Biochemist: A tyrosine near the end of a helix stands out at this site. The target is a DUF3718 domain-containing protein from unclassified Aliiglaciecola, and its partner is a helical minibinder.

Target: MIRKLFIILTFVMINVFYASNAKGDINTALNSLCAIVASDDYSNLQQKLTEMRTQYRLKLQHYYDGISCGGQSLIRTALLNEAHHTAQLLMKNLPKSKLTAPERDGKTLRQWINEKNLMGTPSSDVLSNQL

Starting binder: SEEEQAERDAAKMAFLLQIFKNAASNRAAAIKDPKLREKFKRKASEIYNRVVEAHKAKGGKMPLEEFMELASDAHDELNDVFQEVLEEQAAL

Where do they meet?

Structural biologist: The binder's first helix lies across that tyrosine, the target's Tyr56, and its Leu58, Tyr63 and Asp65. All structures and binding changes here are computed, and none is measured.

Biochemist: What does p.Asn22Arg/p.Lys56Met do?

Structural biologist: Predicted affinity is essentially unchanged, so the starting design remains the current lead. In the first helix, Arg22 trades asparagine's hydrogen bond to the target's Gly66 backbone for one to its Asn27, apparently an even exchange. Binder position 56, in the second helix, has no lasting contact either way.

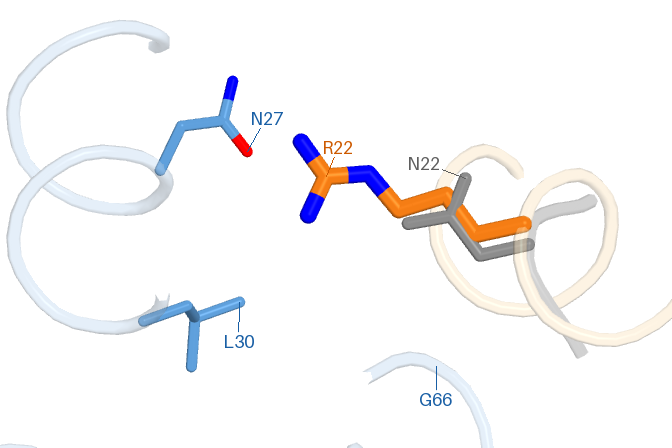
The p.Asn22Arg edit near target Asn27, Leu30 and Gly66, with the old side chain gray, the new one orange and target residues blue. Throughout, dashed lines are the polar contacts of just the one model drawn; some don't hold up in repeat predictions, and the text doesn't count them.

Biochemist: And p.Gln5Glu/p.Arg27His?

Structural biologist: The score is about level, and neither edit is kept. The binder's Arg27 forms a salt bridge with target Asp65, whereas histidine makes no stable contact, which suggests the bridge is dispensable. Binder position 5 stays off the interface.

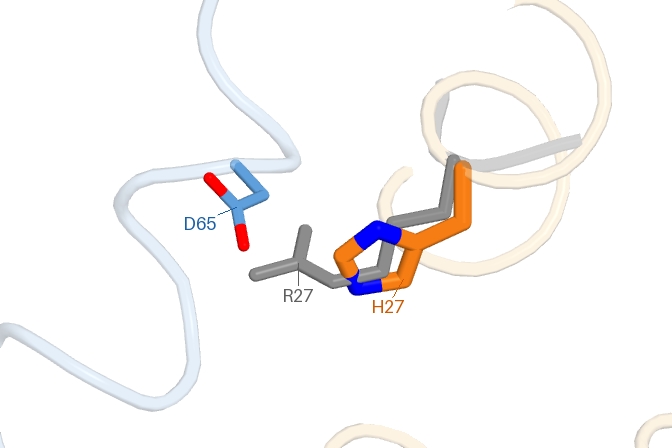
The p.Arg27His edit beside target Asp65, with the old binder overlaid on the new pose.

Biochemist: What about p.Ala23Val/p.Gln83Glu?

Structural biologist: Predicted affinity rises sharply, and this variant becomes the current lead. Alanine touches target Asp65, while the larger valine also reaches Tyr63. In the third helix, Glu83 gains a hydrogen bond to target Ser97. The binder resettles, bringing its Phe15 and Leu16 against target Tyr56 and its Ile19 against Leu58. A snugger hydrophobic fit is a plausible cause, but neither edit can be credited alone.

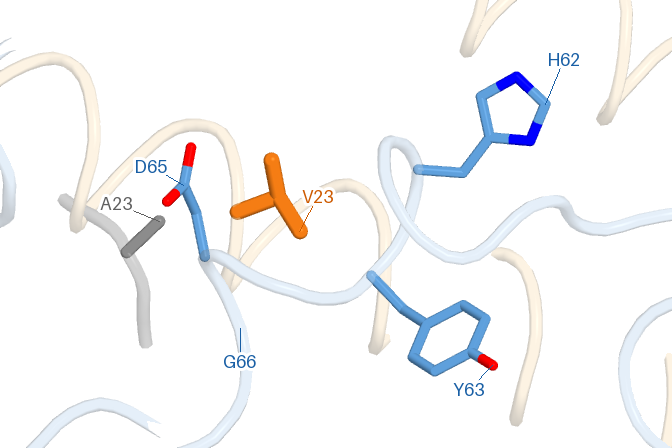
The p.Ala23Val edit with target His62, Tyr63, Asp65 and Gly66.

Biochemist: How does p.Glu65Asp/p.Met68Gln/p.Gln89Glu compare?

Structural biologist: It is predicted to bind more weakly and is dropped. In the third helix, the shorter Asp65 only grazes target Arg57, with which glutamate forms a salt bridge. Binder Met68 rests against target Tyr56 and Arg57; glutamine keeps Arg57 and hydrogen-bonds to the Gln55 backbone but leaves Tyr56. Either loss could matter. Binder position 89 makes no steady contact.

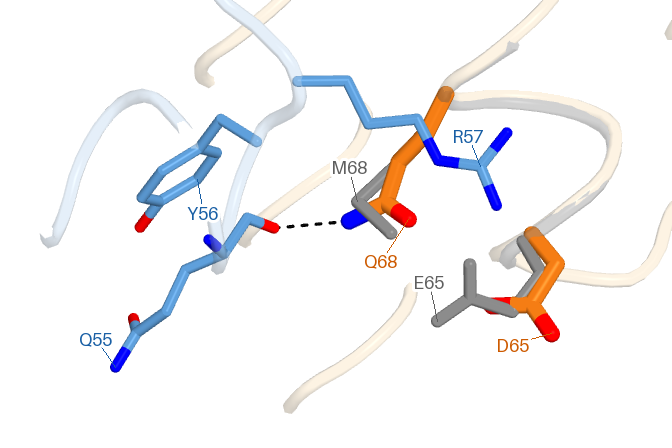
The p.Met68Gln and p.Glu65Asp edits with target Gln55, Tyr56 and Arg57.

Biochemist: And p.Met68Gln alone?

Structural biologist: Predicted affinity is far lower, so methionine stays. Glutamine again exchanges the target's Tyr56 ring for its Gln55 backbone. The pose moves, separating binder Ile19 from target Tyr63, and binder Val23 and Asn26 from target Asp65. In this setting, the new hydrogen bond seems a poor replacement for nonpolar packing.

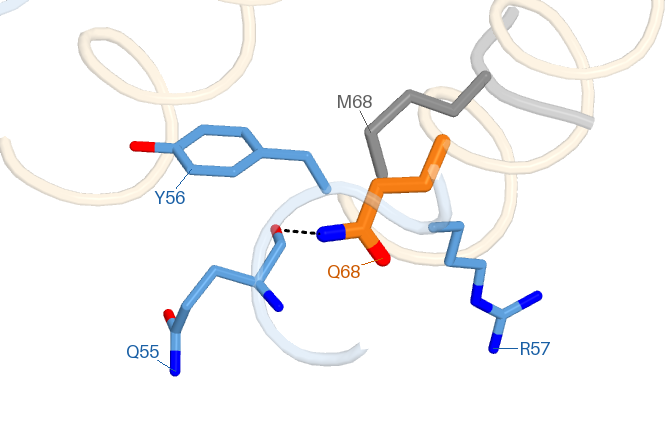
The p.Met68Gln edit facing target Gln55, Tyr56 and Arg57.

Biochemist: What happens with p.Ala10Arg?

Structural biologist: Predicted binding hardly changes, and the current lead stands. Neither side chain at this first-helix position engages the target consistently.

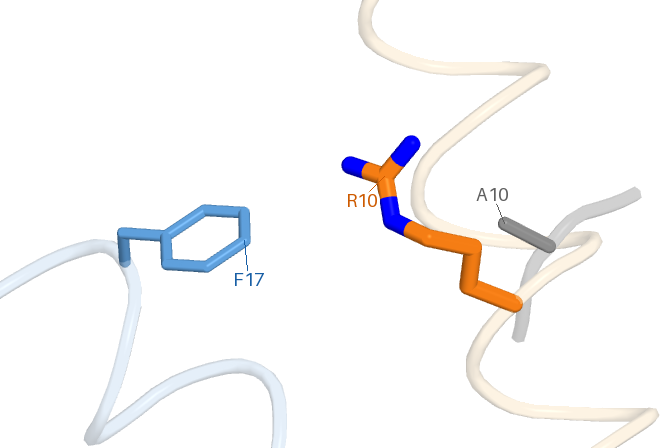
The p.Ala10Arg edit shown with target Phe17.

Biochemist: And with p.Lys12Asn?

Structural biologist: This edit is predicted to weaken binding greatly and is discarded. Both residues touch target Tyr56, so the local contacts explain little. Further along the helix, Asn26 switches from the target's Asp65 backbone to Gly66, Ile19 loses target Tyr63, and Val23 loses Asp65. Lysine's long chain and greater helix propensity may help seat this helix.

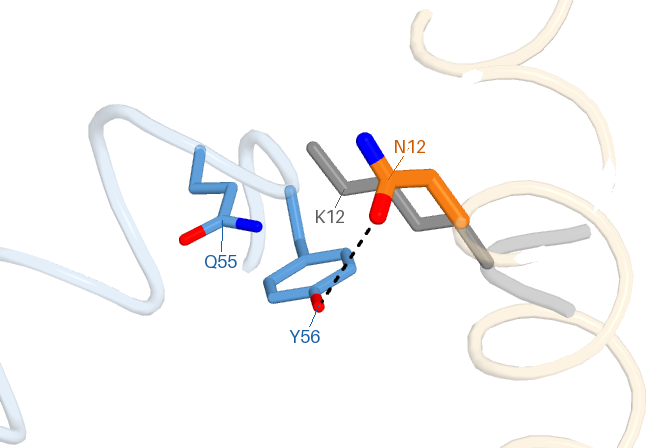
The p.Lys12Asn edit beside target Gln55 and Tyr56.

Biochemist: What does p.Phe40Tyr/p.Met68Gln give?

Structural biologist: Predicted affinity falls, and both edits are left behind. Binder position 40, in the second helix, has no regular contact. Gln68 hydrogen-bonds to the target's Gln55 backbone and Arg57, but again misses Tyr56. Binder Val23 also parts from target Asp65, and binder Ser72 loses its bond to the Arg57 backbone.

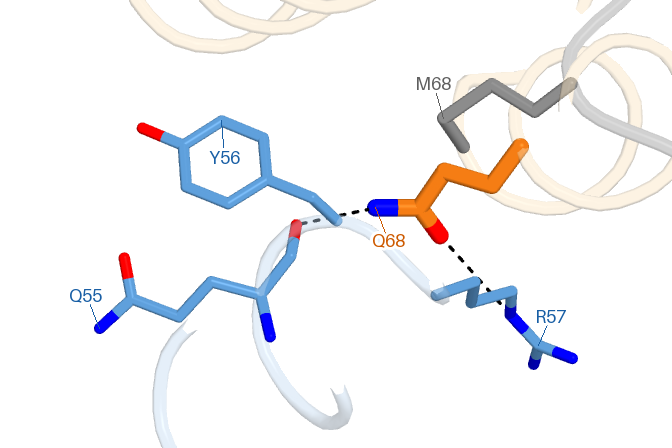
The p.Met68Gln edit among target Gln55, Tyr56 and Arg57.

Biochemist: How about p.Ala11Leu?

Structural biologist: It is inferior by the score, so alanine stays. Alanine has no steady partner, and leucine merely brushes the target's Asn21 and Asp25. These polar residues would offer a greasy side chain little, though such faint contacts do not really explain the result.

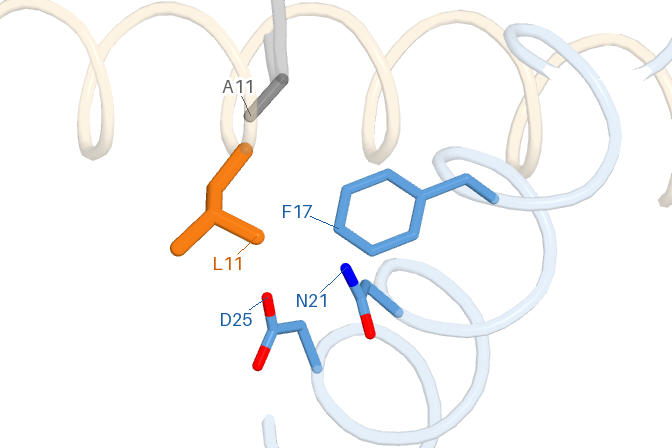
The p.Ala11Leu edit with target Phe17, Asn21 and Asp25.

Biochemist: And p.Arg27Ile/p.Asn79Lys/p.Glu83Asp?

Structural biologist: The variant is predicted to bind more weakly and is not kept. Binder Ile27 still touches target Asp65, but cannot make arginine's salt bridge or its hydrogen bond to the Gln61 backbone. Lys79 loses asparagine's light contact with target Gln61 and His62, and the shorter Asp83 no longer bonds to Ser97. The pose shifts too, taking binder Phe15, Ile19 and Val23 off target Met52, Tyr63 and Asp65, respectively. No single edit can be blamed.

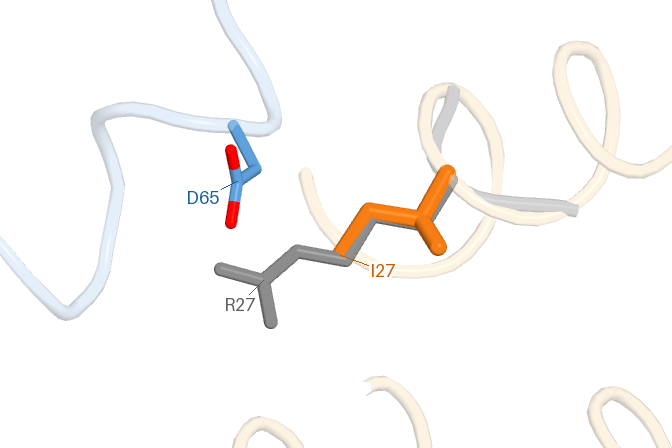
The p.Arg27Ile edit beside target Asp65, with the old binder superimposed on the new pose.

Biochemist: What about p.Asn26Asp?

Structural biologist: Predicted affinity is lower, so asparagine remains. It hydrogen-bonds to the target's Asp65 backbone and Arg104. Aspartate forms salt bridges with target Lys23 and Arg104, but lacks the amide to donate to a backbone carbonyl. The binder shifts, with Ile19 leaving target Tyr63, Val23 leaving Asp65, and His75 losing its bond to the His62 backbone. Positioning seems to count for more here than charge pairing.

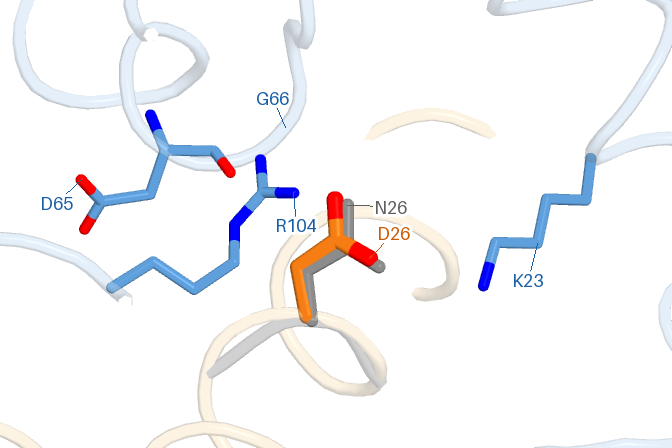
The p.Asn26Asp edit with target Lys23, Asp65, Gly66 and Arg104, the old binder laid over the new pose.

Biochemist: And p.Leu16Glu/p.Val23Ala/p.Glu83Ala?

Structural biologist: Predicted affinity drops steeply, and the variant is set aside. No reliable binding arrangement emerges, so its contacts cannot be read. In the current lead, Leu16 nestles against target Tyr56 and Leu58, where a charge would probably be unwelcome. The alanines also remove the side chains reaching target Tyr63 and Ser97, so all three edits are suspects.

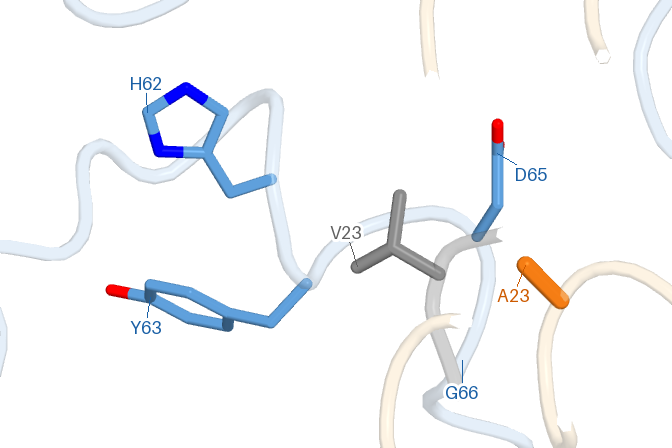
The p.Val23Ala edit with target His62, Tyr63, Asp65 and Gly66.

Biochemist: What comes of p.Glu46Lys/p.Met68Gln/p.His75Leu?

Structural biologist: It is predicted to bind more tightly, and all three edits enter the current lead. This time binder Gln68 bonds to the target's Gln55 backbone while staying against both Tyr56 and Arg57. Nearby, Leu75 leans on target His62, giving up histidine's backbone bond there and its contact with Leu58. Binder position 46 stays out of contact. In the first helix, Asn22 regains the target's Gly66 backbone and Ala30 meets Pro102, although Ile19 leaves Leu58. Since glutamine alone is unfavorable in the predictions, its companions presumably accommodate or outweigh it.

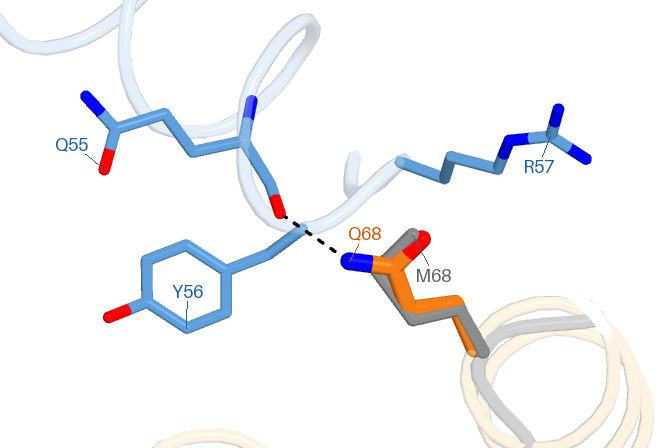
The p.Met68Gln edit with target Gln55, Tyr56 and Arg57, the old binder overlaid on the new pose.

Biochemist: And p.Arg27Gln?

Structural biologist: Predicted affinity is higher, making this the current lead. Arginine pairs with target Asp65 but now also sits near the positively charged Lys98. Neutral glutamine hydrogen-bonds to Asp65 and probably relieves that repulsion. Binder Asn79 gains hydrogen bonds to target Lys98 and the Gln61 backbone, while binder Asn22 loses its bond to Gly66. Glutamine thus keeps a polar link to Asp65 that neither histidine nor isoleucine provides.

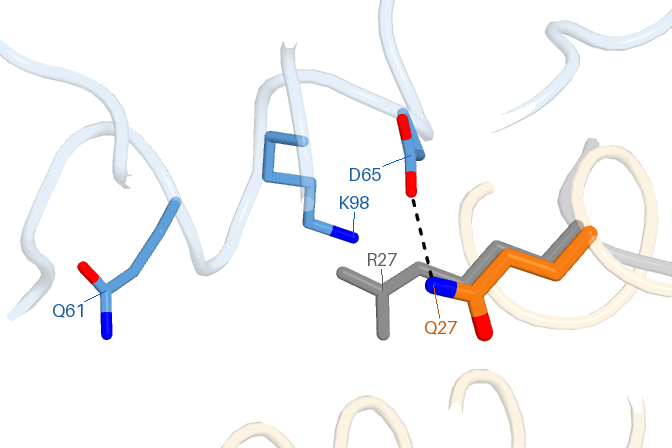
The p.Arg27Gln edit with target Gln61, Asp65 and Lys98.

Biochemist: What does p.Ile19Leu do?

Structural biologist: Predicted affinity holds about steady, and isoleucine is retained. Both isomers sit against target Tyr63. The pose shifts, taking binder Phe15 off target Met52 and Tyr56, and Leu16 off Tyr56. The contacts do not explain why this costs so little.

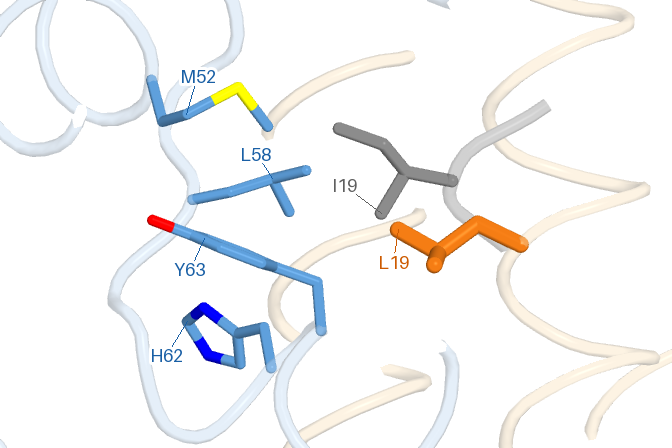
The p.Ile19Leu edit with target Met52, Leu58, His62 and Tyr63.

Biochemist: And p.Ala14Leu?

Structural biologist: The score barely moves, so the edit is not adopted. Neither residue has a persistent target contact in this pose, leaving the extra bulk little to do.

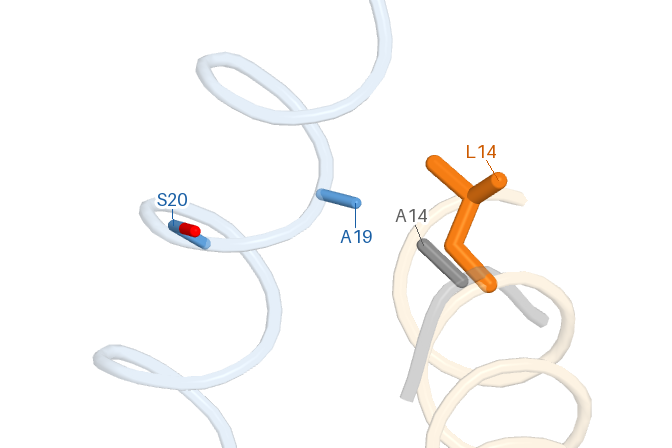
The p.Ala14Leu edit shown with target Ala19 and Ser20.

Biochemist: Which design is best overall?

Structural biologist: The one carrying p.Ala23Val/p.Arg27Gln/p.Glu46Lys/p.Met68Gln/p.His75Leu/p.Gln83Glu. It is predicted to bind far more tightly than the start, with a confidently modelled interface.

Final binder: SEEEQAERDAAKMAFLLQIFKNVASNQAAAIKDPKLREKFKRKASKIYNRVVEAHKAKGGKMPLEEFQELASDALDELNDVFEEVLEEQAAL

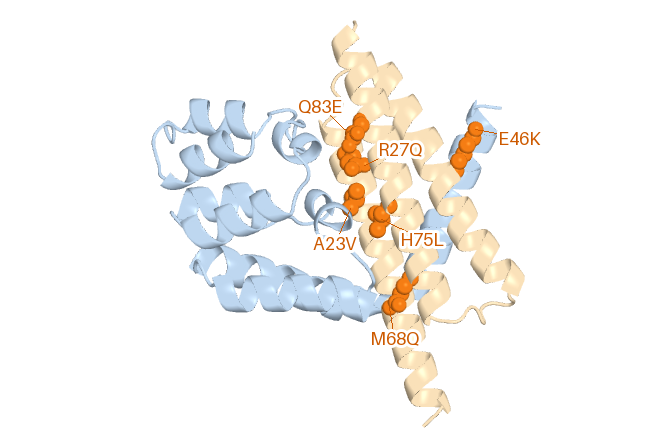
The whole final complex, with the target pale blue, the binder pale orange and side chains that differ from the start as orange spheres.

Biochemist: So what does this target want from a binder?

Structural biologist: The predictions favor a hydrophobic stripe on the first helix, with binder Phe15, Leu16, Ile19 or Leu19, and Val23 covering the target's Ile26, Met52, Tyr56, Leu58 and Tyr63. Binder Lys12 is preferred over asparagine beside target Tyr56, and neutral amides at binder positions 26 and 27 suit the backbone and side chain of target Asp65.

On the third helix, the favored design sets Glu65 and Glu69 against target Arg57, Leu75 against His62, Asn79 by Gln61 and Lys98, and Glu83 by Ser97, though none of these is tested alone. Binder position 68 appears to need a side chain that stays against target Tyr56, which glutamine manages only in some company.

The predictions argue against aspartate at binder position 26, leucine at 11 and positive charge near target Lys98. More tentatively, they disfavor a charge at binder position 16 and shortening the glutamates at 65 and 83. Above all, they discourage gaining a polar contact at the cost of pulling the first helix away from the target's Tyr63 and Asp65.